Antibody substitutions against a bacterial clan AA aspartic protease

The target, a bacterial clan AA aspartic protease: MANKKANINLALDTGATATVISAKRLERLGYDLKNPEDEIYITTGSGLVFVPKVKIEKLTALGNTKENFLVVAHDLPPTVSVDGVLGLDFMRGHVLTVDFIQGFIELQ

The starting antibody Fv: VH: QVQLQESGPGLVAPSQSLSITCTVSGFSFKKGAFNWVRQPPGKGLEWLGMIFSDGTTGYNSALKSRLSISKDNSKSQVFLKMNSLHTDDTARYYCARPYYASIYYWGQGTTVTVSS VL: DIVLTQSPASLSASVGETVTITCRASGNIGNHLAWYQQKQGKSPQLLVYYTSSLEDGVPSRFSGSGSGTQYSLKINSLQPDDFGSYYCQHFHRGTTFGGGTKLEIK

Here is the predicted structure of the unmutated complex.
């Protein structure tokens, strides 16, 4: 079976150490969040939760492709318009350029 | 394919200690967290405690003085020990795995009867 | 510690009826509330997580709702297979269960 592809909207966040993708989006793509590659727990306003980390076959963003890339699967509030956060783990080993004069973002 | 199997003594006398083993397969045991939950006959579910991947534990405050949870990563086993048993400790004991803020994987449970 | 107060403790209803079970939290739990069904002699099974998300294989006649401190599980068009006990659950540095609701179908 060929792997499913999807376009997802991720907010660029240089303050996030990990890339986070909507759990619903990952389930739709066929990832098994109940038997994850790894899990972590995070503190929320209402307590601790255990969130899976899943291995994405390919993630392409800002002209770069990472294969077998671990992401955190997490549900986002319904008021959030993005599907996740692109974090420092994706950017490691690259130069991030934000050009406010010409209006572009580039990862080299 | 995640499987949790509890193994315990069945019958234990009052004032003695209870030891239950949960054997885990189909999961990366070292990186996971595990809960212990019990259910007395005809009654509701009672959380006993949990152990995190790093070995840190948390316990039900009402039972904390009698409980000990530990694990052995090399055997993929989680252990529950409860001291100073009462007949009220008669219950089905479950080990279980968290998923977000819920519990998805449950063992079949093992019944422990505390009786003279 | 969060306390979950579940009501009613028991409930009798006929096939085809609609029932609602409630779970009140002693503090805001941020929609991190789950519902479990337990049939006699069996382990609990997850029905609903994150207040309203149905677990795979759970019939759509089950629905969860709520926010803040007030949560509900609704079962439309009761079937004979729906009898058993129901528990709400929240996790905050430890797991808390509601006292349970025994649903008997007549």

The site centers on the target's strands around Glu39 and Phe50, flanked by loops carrying Lys34, Ser46 and Asp75 and a helix carrying Glu27. Initially, VH Tyr100 pairs its backbone with Phe50, other CDR-H3 tyrosines lie against Lys34, and VL reaches Ser46.

Every structure and binding outcome here is predicted from modeled complexes, not measured. Numbering runs sequentially along each chain, and residues without a VH or VL label belong to the target. Each step alters the parent, meaning the best design so far.

How does a variant with VH lysine 31 to arginine and VH phenylalanine 52 to leucine fare? It is predicted to fare worse than the parent. VH Lys31 forms a salt bridge with Asp38, and VH Phe52 lies against Tyr41, Leu48 and Phe50. Leucine may cover that hydrophobic patch less well, but the variant has no reliable pose to confirm this.

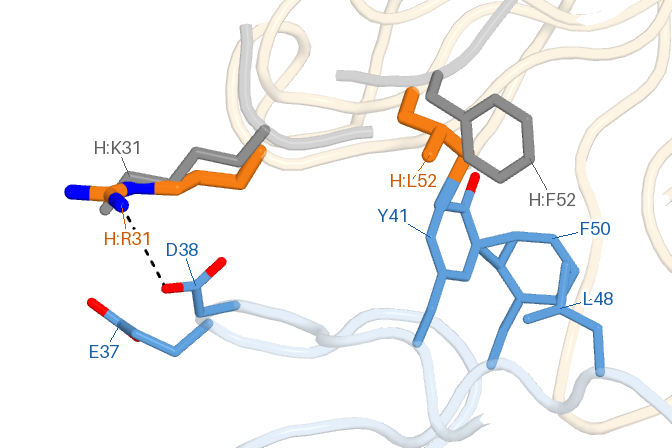
VH lysine 31 to arginine and phenylalanine 52 to leucine near Asp38, Tyr41 and Phe50, with old side chains gray, new ones orange and target residues blue. Throughout, dashed lines are the polar contacts of just the one model drawn; the description keeps to bonds found in a majority of the models.

Is VH tyrosine 105 to asparagine expected to keep, gain or lose binding? It is likely to lose binding. The tyrosine rests against Lys34 and hydrogen-bonds to its backbone. The new pose is uncertain, but asparagine is probably too short to do both.

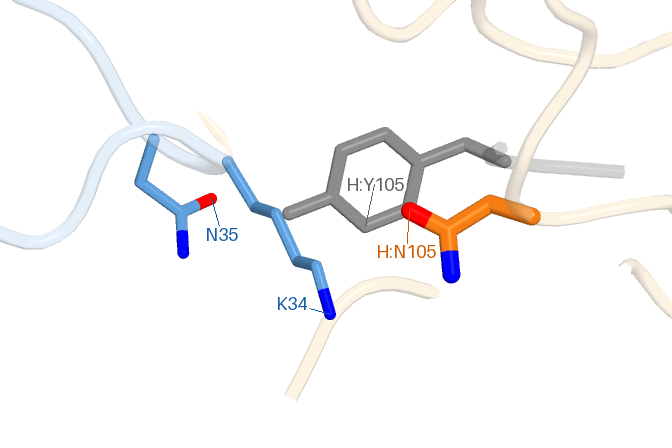
VH tyrosine 105 to asparagine, beside Lys34 and Asn35.

Should VH tyrosine 99 to lysine with VL tyrosine 50 to histidine count as a gain? No, predicted binding falls. VH Tyr99 touches Leu33 and Lys34, while VL Tyr50 has no consistent contact. No dependable pose emerges, though a positive charge beside Lys34 could be unfavorable.

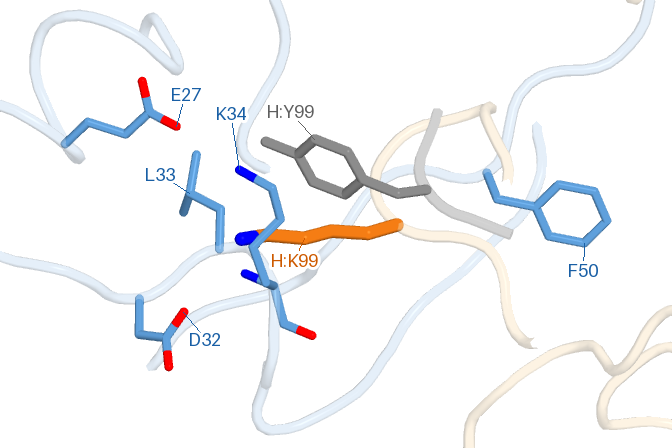
VH tyrosine 99 to lysine, overlaid on the parent's pose near Leu33 and Lys34.

Is binding lost with VH tyrosine 99 to tryptophan, VH tyrosine 104 to histidine, VH tyrosine 105 to glutamate and VL histidine 90 to glutamine? Yes, modeled binding declines. The tyrosines all contact Lys34, and VL His90 hydrogen-bonds to the Ser46 backbone. Rebuilding the surroundings of Lys34 may be costly, but the unresolved pose implicates no single substitution.

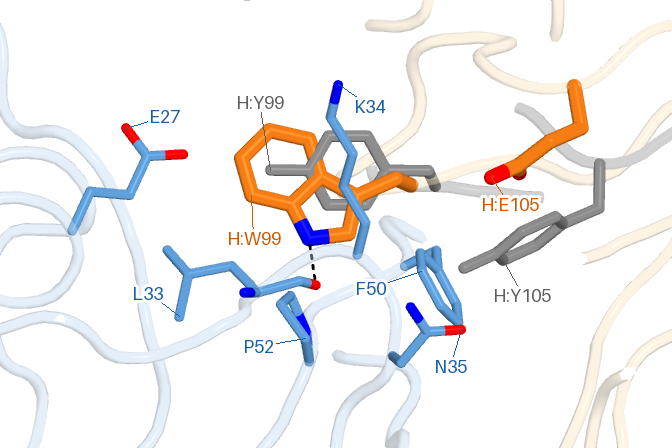
VH tyrosine 99 to tryptophan and tyrosine 105 to glutamate, around Leu33, Lys34 and Asn35.

How does the antibody bind with VH tyrosine 99 to phenylalanine, VH tyrosine 104 to aspartate, VL histidine 32 to leucine and VL histidine 92 to aspartate? It is predicted to bind more weakly. In the parent, both tyrosines meet Lys34, VL His32 touches Val49, and VL His92 hydrogen-bonds to the Ser46 and Gly47 backbone. Aspartate could attract Lys34 but offers little nonpolar surface, a tentative explanation without a settled pose.

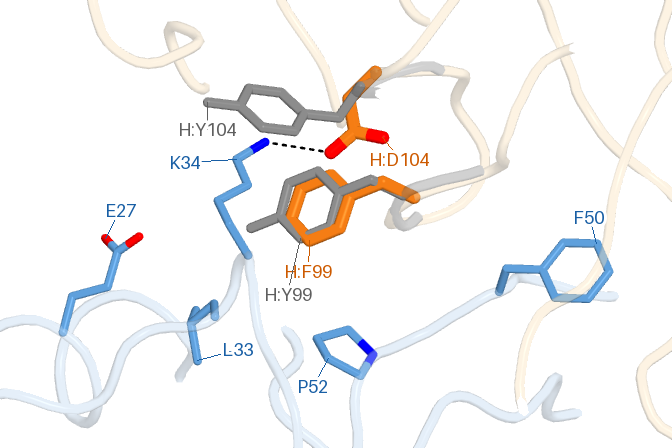
VH tyrosine 99 to phenylalanine and tyrosine 104 to aspartate, near Leu33 and Lys34.

Would VH glycine 32 to asparagine with VL histidine 92 to leucine leave binding unaffected? No, computed binding drops. VH Gly32 only grazes Glu39, and a leucine side chain cannot reproduce the hydrogen bonding of VL His92. The variant cannot be placed reliably, leaving the cause open.

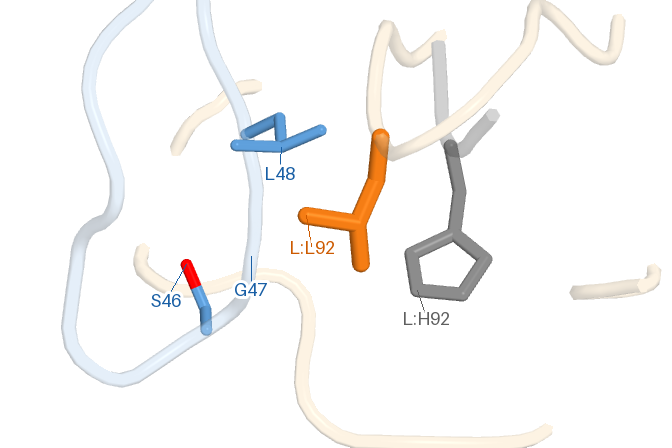
VL histidine 92 to leucine, beside Ser46, Gly47 and Leu48.

How does a variant with VH lysine 31 to serine and VH tyrosine 104 to leucine fare? It is predicted to fare better and becomes the parent. VH Ser31 replaces the salt bridge to Asp38 with a hydrogen bond, while VH Leu104 keeps contact with Lys34. VH Tyr100 adds packing against Val49 and Ala73, and VL Asp56 gains a salt bridge with Lys34. The smaller side chains may let the antibody settle closer, though neither earns sole credit.

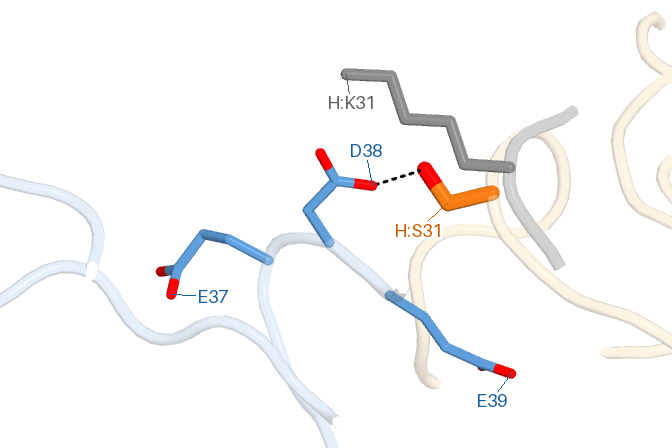
VH lysine 31 to serine, near Glu37, Asp38 and Glu39.

Are VH tyrosine 105 to valine, VL glycine 30 to alanine, VL aspartate 56 to glutamate and VL phenylalanine 91 to valine together expected to keep, gain or lose binding? A large loss is likely. VH Tyr105 and VL Asp56 hold Lys34, VL Gly30 skims Ser46, and VL Phe91 covers Leu48 and Phe50. Although the pose is unclear, the short valines plausibly leave gaps at both Lys34 and Phe50.

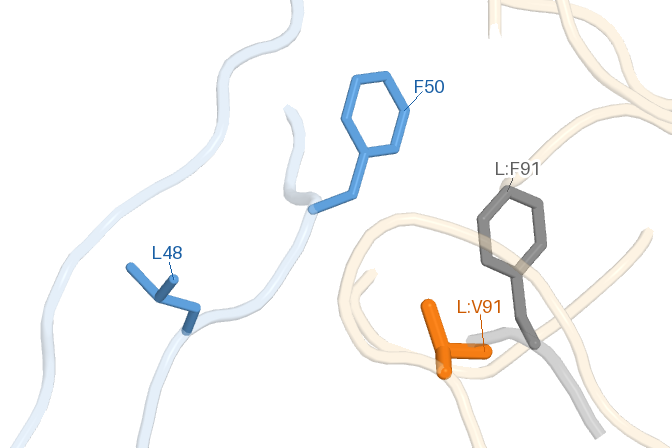
VL phenylalanine 91 to valine, next to Leu48 and Phe50.

Should VH tyrosine 99 to arginine count as a gain? No, predicted binding falls sharply. The ring that lies against Lys34 gives way to a positive side chain, and no convincing pose remains. As with lysine here, charge repulsion and lost packing are reasonable suspects.

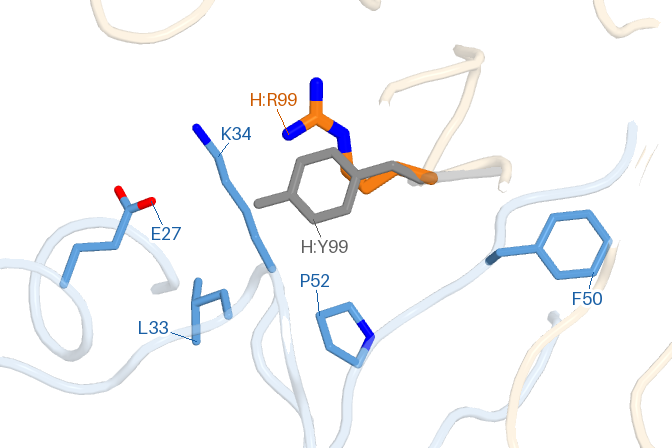
VH tyrosine 99 to arginine, overlaid on the parent's pose near Leu33 and Lys34.

Is binding lost with VH serine 28 to aspartate, VH serine 31 to asparagine, VH tyrosine 99 to valine and VL phenylalanine 91 to tryptophan? Yes, modeled binding declines steeply. VH Ser28 brushes Glu37, VH Ser31 bonds to Asp38, VH Tyr99 meets Lys34, and VL Phe91 meets Leu48 and Phe50. Added negative charge near Glu37, a lost ring or crowding could each contribute, and the doubtful pose cannot distinguish them.

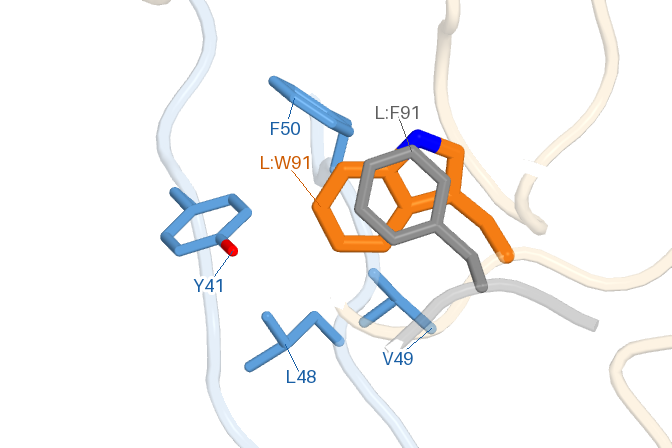
VL phenylalanine 91 to tryptophan, near Tyr41, Leu48 and Phe50.

How does the antibody bind with VH serine 31 to histidine, VH proline 98 to threonine, VH tyrosine 100 to phenylalanine and VH tyrosine 105 to histidine? It is predicted to bind much more weakly. In the parent, these positions contact Asp38, Phe50, Ala73 and Lys34, respectively. Phenylalanine lacks the hydroxyl that presumably links VH Tyr100 to the Ala73 backbone, but with no trustworthy pose, that is only one candidate.

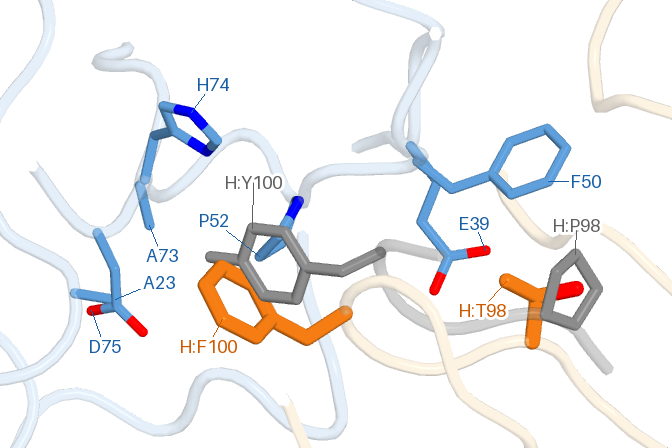
VH proline 98 to threonine and tyrosine 100 to phenylalanine, near Phe50, Pro52 and Ala73.

Would VH serine 28 to threonine, VH proline 98 to tyrosine, VH alanine 101 to leucine and VH tyrosine 105 to leucine leave binding unaffected? No, computed binding drops heavily. VH Ser28 is peripheral, VH Pro98 sits against Phe50, and VH Ala101 grazes Leu48 and Val49. The pose is undetermined, but extra bulk may crowd this strand, and leucine cannot supply the hydrogen bond from VH Tyr105 to Lys34.

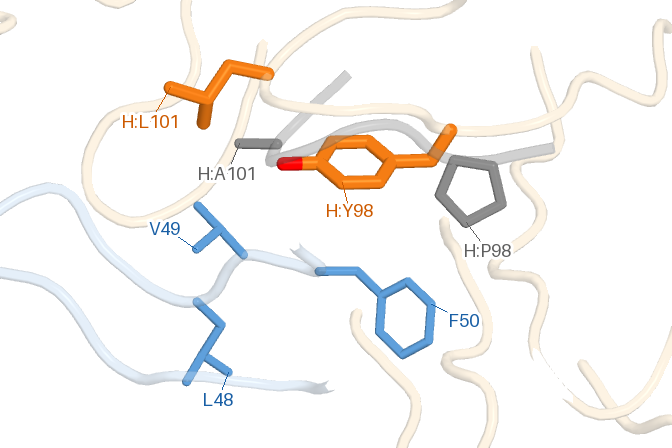
VH proline 98 to tyrosine and alanine 101 to leucine, beside Leu48, Val49 and Phe50.

How does a variant with VH tyrosine 99 to phenylalanine, VH leucine 104 to aspartate, VL phenylalanine 91 to methionine and VL histidine 92 to aspartate fare? It is predicted to fare far worse. In the parent, the VH pair contacts Lys34 and the VL pair lines the stretch from Ser46 to Phe50. No firm pose results. Both aspartates also appear in an earlier weaker variant, which casts suspicion on them without isolating either.

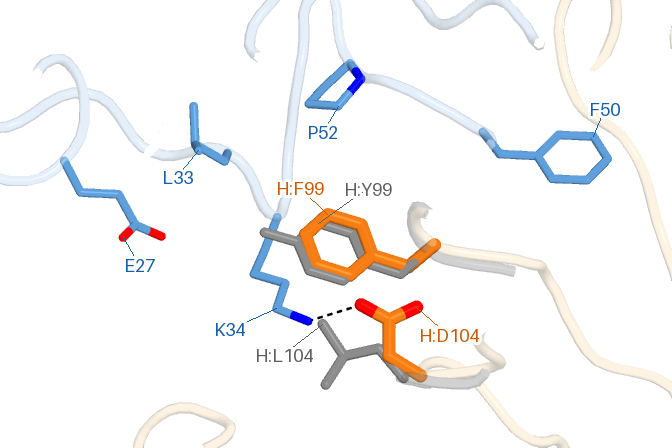
VH tyrosine 99 to phenylalanine and leucine 104 to aspartate, near Leu33 and Lys34.

Is VL serine 53 to arginine expected to keep, gain or lose binding? It is likely to gain binding, and this variant becomes the parent. The serine makes no lasting contact, whereas arginine forms salt bridges with Glu27 and Asp75. Its length and positive charge apparently suit this acidic edge of the site.

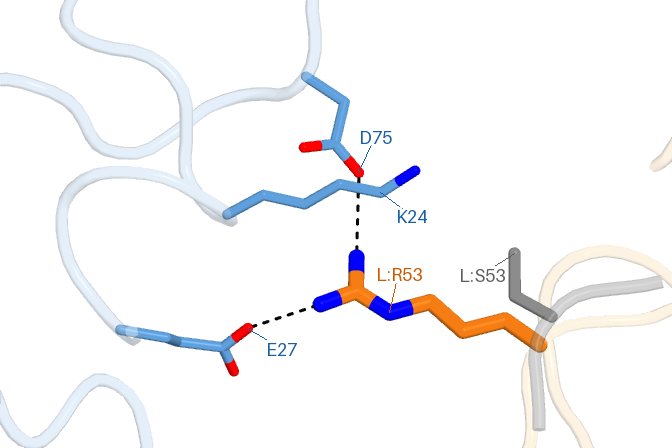
VL serine 53 to arginine, near Lys24, Glu27 and Asp75.

Should VH serine 31 to lysine, VL glycine 30 to leucine, VL aspartate 56 to glutamate and VL phenylalanine 91 to valine together count as a gain? No, predicted binding falls. VH Lys31 restores the Asp38 salt bridge, VL Leu30 now presses against Ser46, and VL Glu56 keeps the bridge to Lys34. VL Val91, however, touches Leu48 instead of Phe50. Losing Phe50 may outweigh the added contacts.

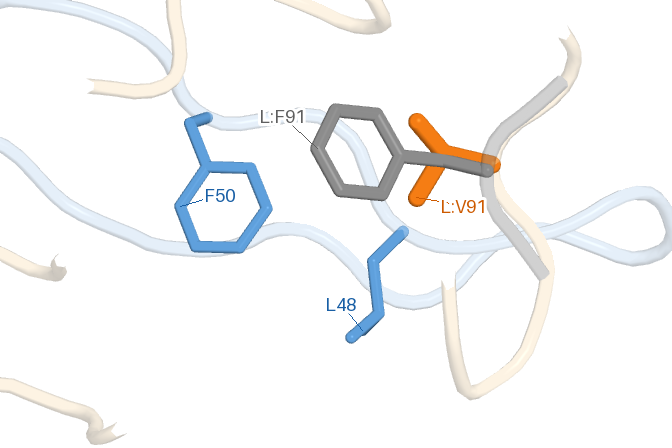
VL phenylalanine 91 to valine, beside Leu48 and Phe50.

Is binding lost with VH glycine 32 to phenylalanine, VL glutamate 55 to aspartate, VL phenylalanine 91 to methionine and VL histidine 92 to glycine? No, modeled binding improves, and this becomes the parent. VH Phe32 lies against Pro36 and Glu39, which glycine scarcely reaches, and VL Asp55 retains the Lys34 salt bridge. VL Met91 keeps Phe50 and adds a backbone-to-backbone hydrogen bond with Leu48, perhaps helped by flexible VL Gly92, which hardly contacts the target, like the histidine in this parent. VH Arg97 trades its Glu39 salt bridge for a bond to the Lys34 backbone, and VH Phe27 leaves Pro36. The credit belongs to the combination.

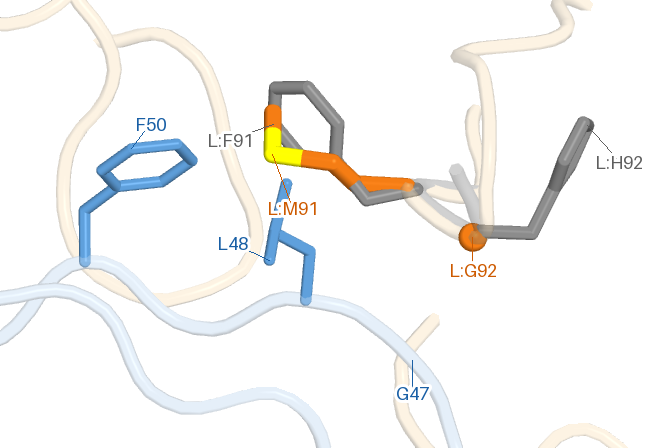
VL phenylalanine 91 to methionine and histidine 92 to glycine, near Gly47, Leu48 and Phe50.

How does the antibody bind with VH tyrosine 99 to phenylalanine and VL arginine 53 to threonine? It is predicted to bind about as well as the parent, which is retained. VH Phe99 still contacts Leu33 and Lys34, suggesting that the ring matters more than the hydroxyl. VL Thr53 loses the Asp75 salt bridge, so either that bridge matters less here or the phenylalanine compensates.

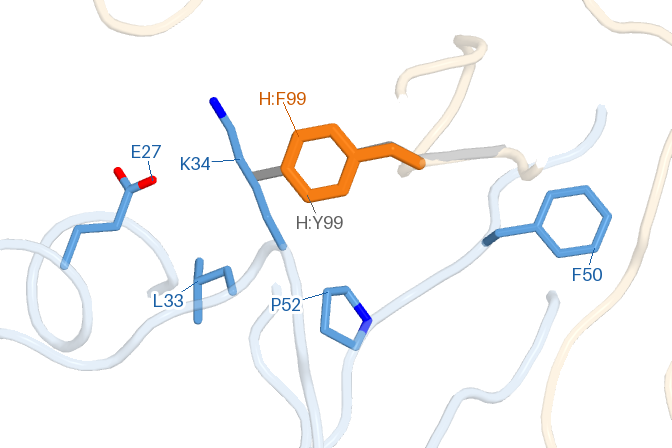
VH tyrosine 99 to phenylalanine, near Leu33 and Lys34.

Would VH phenylalanine 32 to arginine with VL glycine 30 to aspartate leave binding unaffected? No, computed binding drops. VH Arg32 keeps Pro36 and Glu39 and adds a hydrogen bond to the Pro36 backbone, while VL Asp30 contacts Ser46 more closely. VH Ser31 loses its bond to Asp38. That loss, or the cost of partly burying charges, may explain the decline.

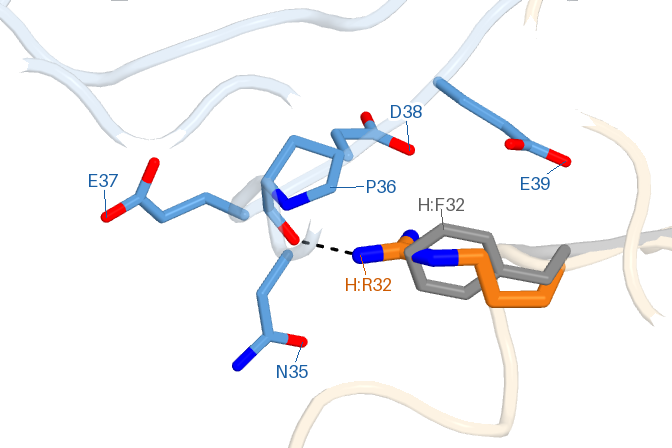
VH phenylalanine 32 to arginine, near Pro36, Asp38 and Glu39.

The best design carries VH Ser31, Phe32 and Leu104 with VL Arg53, Asp55, Met91 and Gly92. It is predicted to bind far better than the start, with moderate confidence in its interface.

Its sequence: VH: QVQLQESGPGLVAPSQSLSITCTVSGFSFKSFAFNWVRQPPGKGLEWLGMIFSDGTTGYNSALKSRLSISKDNSKSQVFLKMNSLHTDDTARYYCARPYYASILYWGQGTTVTVSS VL: DIVLTQSPASLSASVGETVTITCRASGNIGNHLAWYQQKQGKSPQLLVYYTSRLDDGVPSRFSGSGSGTQYSLKINSLQPDDFGSYYCQHMGRGTTFGGGTKLEIK

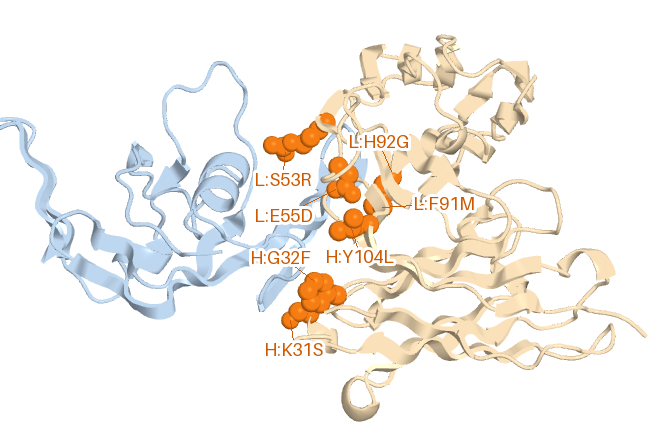
The final complex, with the target pale blue, the antibody pale orange and side chains that differ from the start as orange spheres.

Against this target, the predictions favor hydrophobic cover for Phe50 from VH Met50, VH Phe52, VH Pro98 and VL Met91, with backbone pairing to its strand through VH Tyr100 and VL Met91. Around Lys34, they favor tyrosine or phenylalanine at VH 99, leucine at VH 104, tyrosine at VH 105 and acids at VL 55 and 56. At the edges, they favor serine at VH 31 for Asp38, a ring at VH 32 for Pro36 and, less decisively, arginine at VL 53 for Asp75.

The clearest things to avoid are positive charge at VH 99 and replacing VH Tyr105. Aspartate at VH 104 or VL 92, valine at VL 91 and extra bulk at VH 98 also accompany weaker predicted binding, though only in combinations.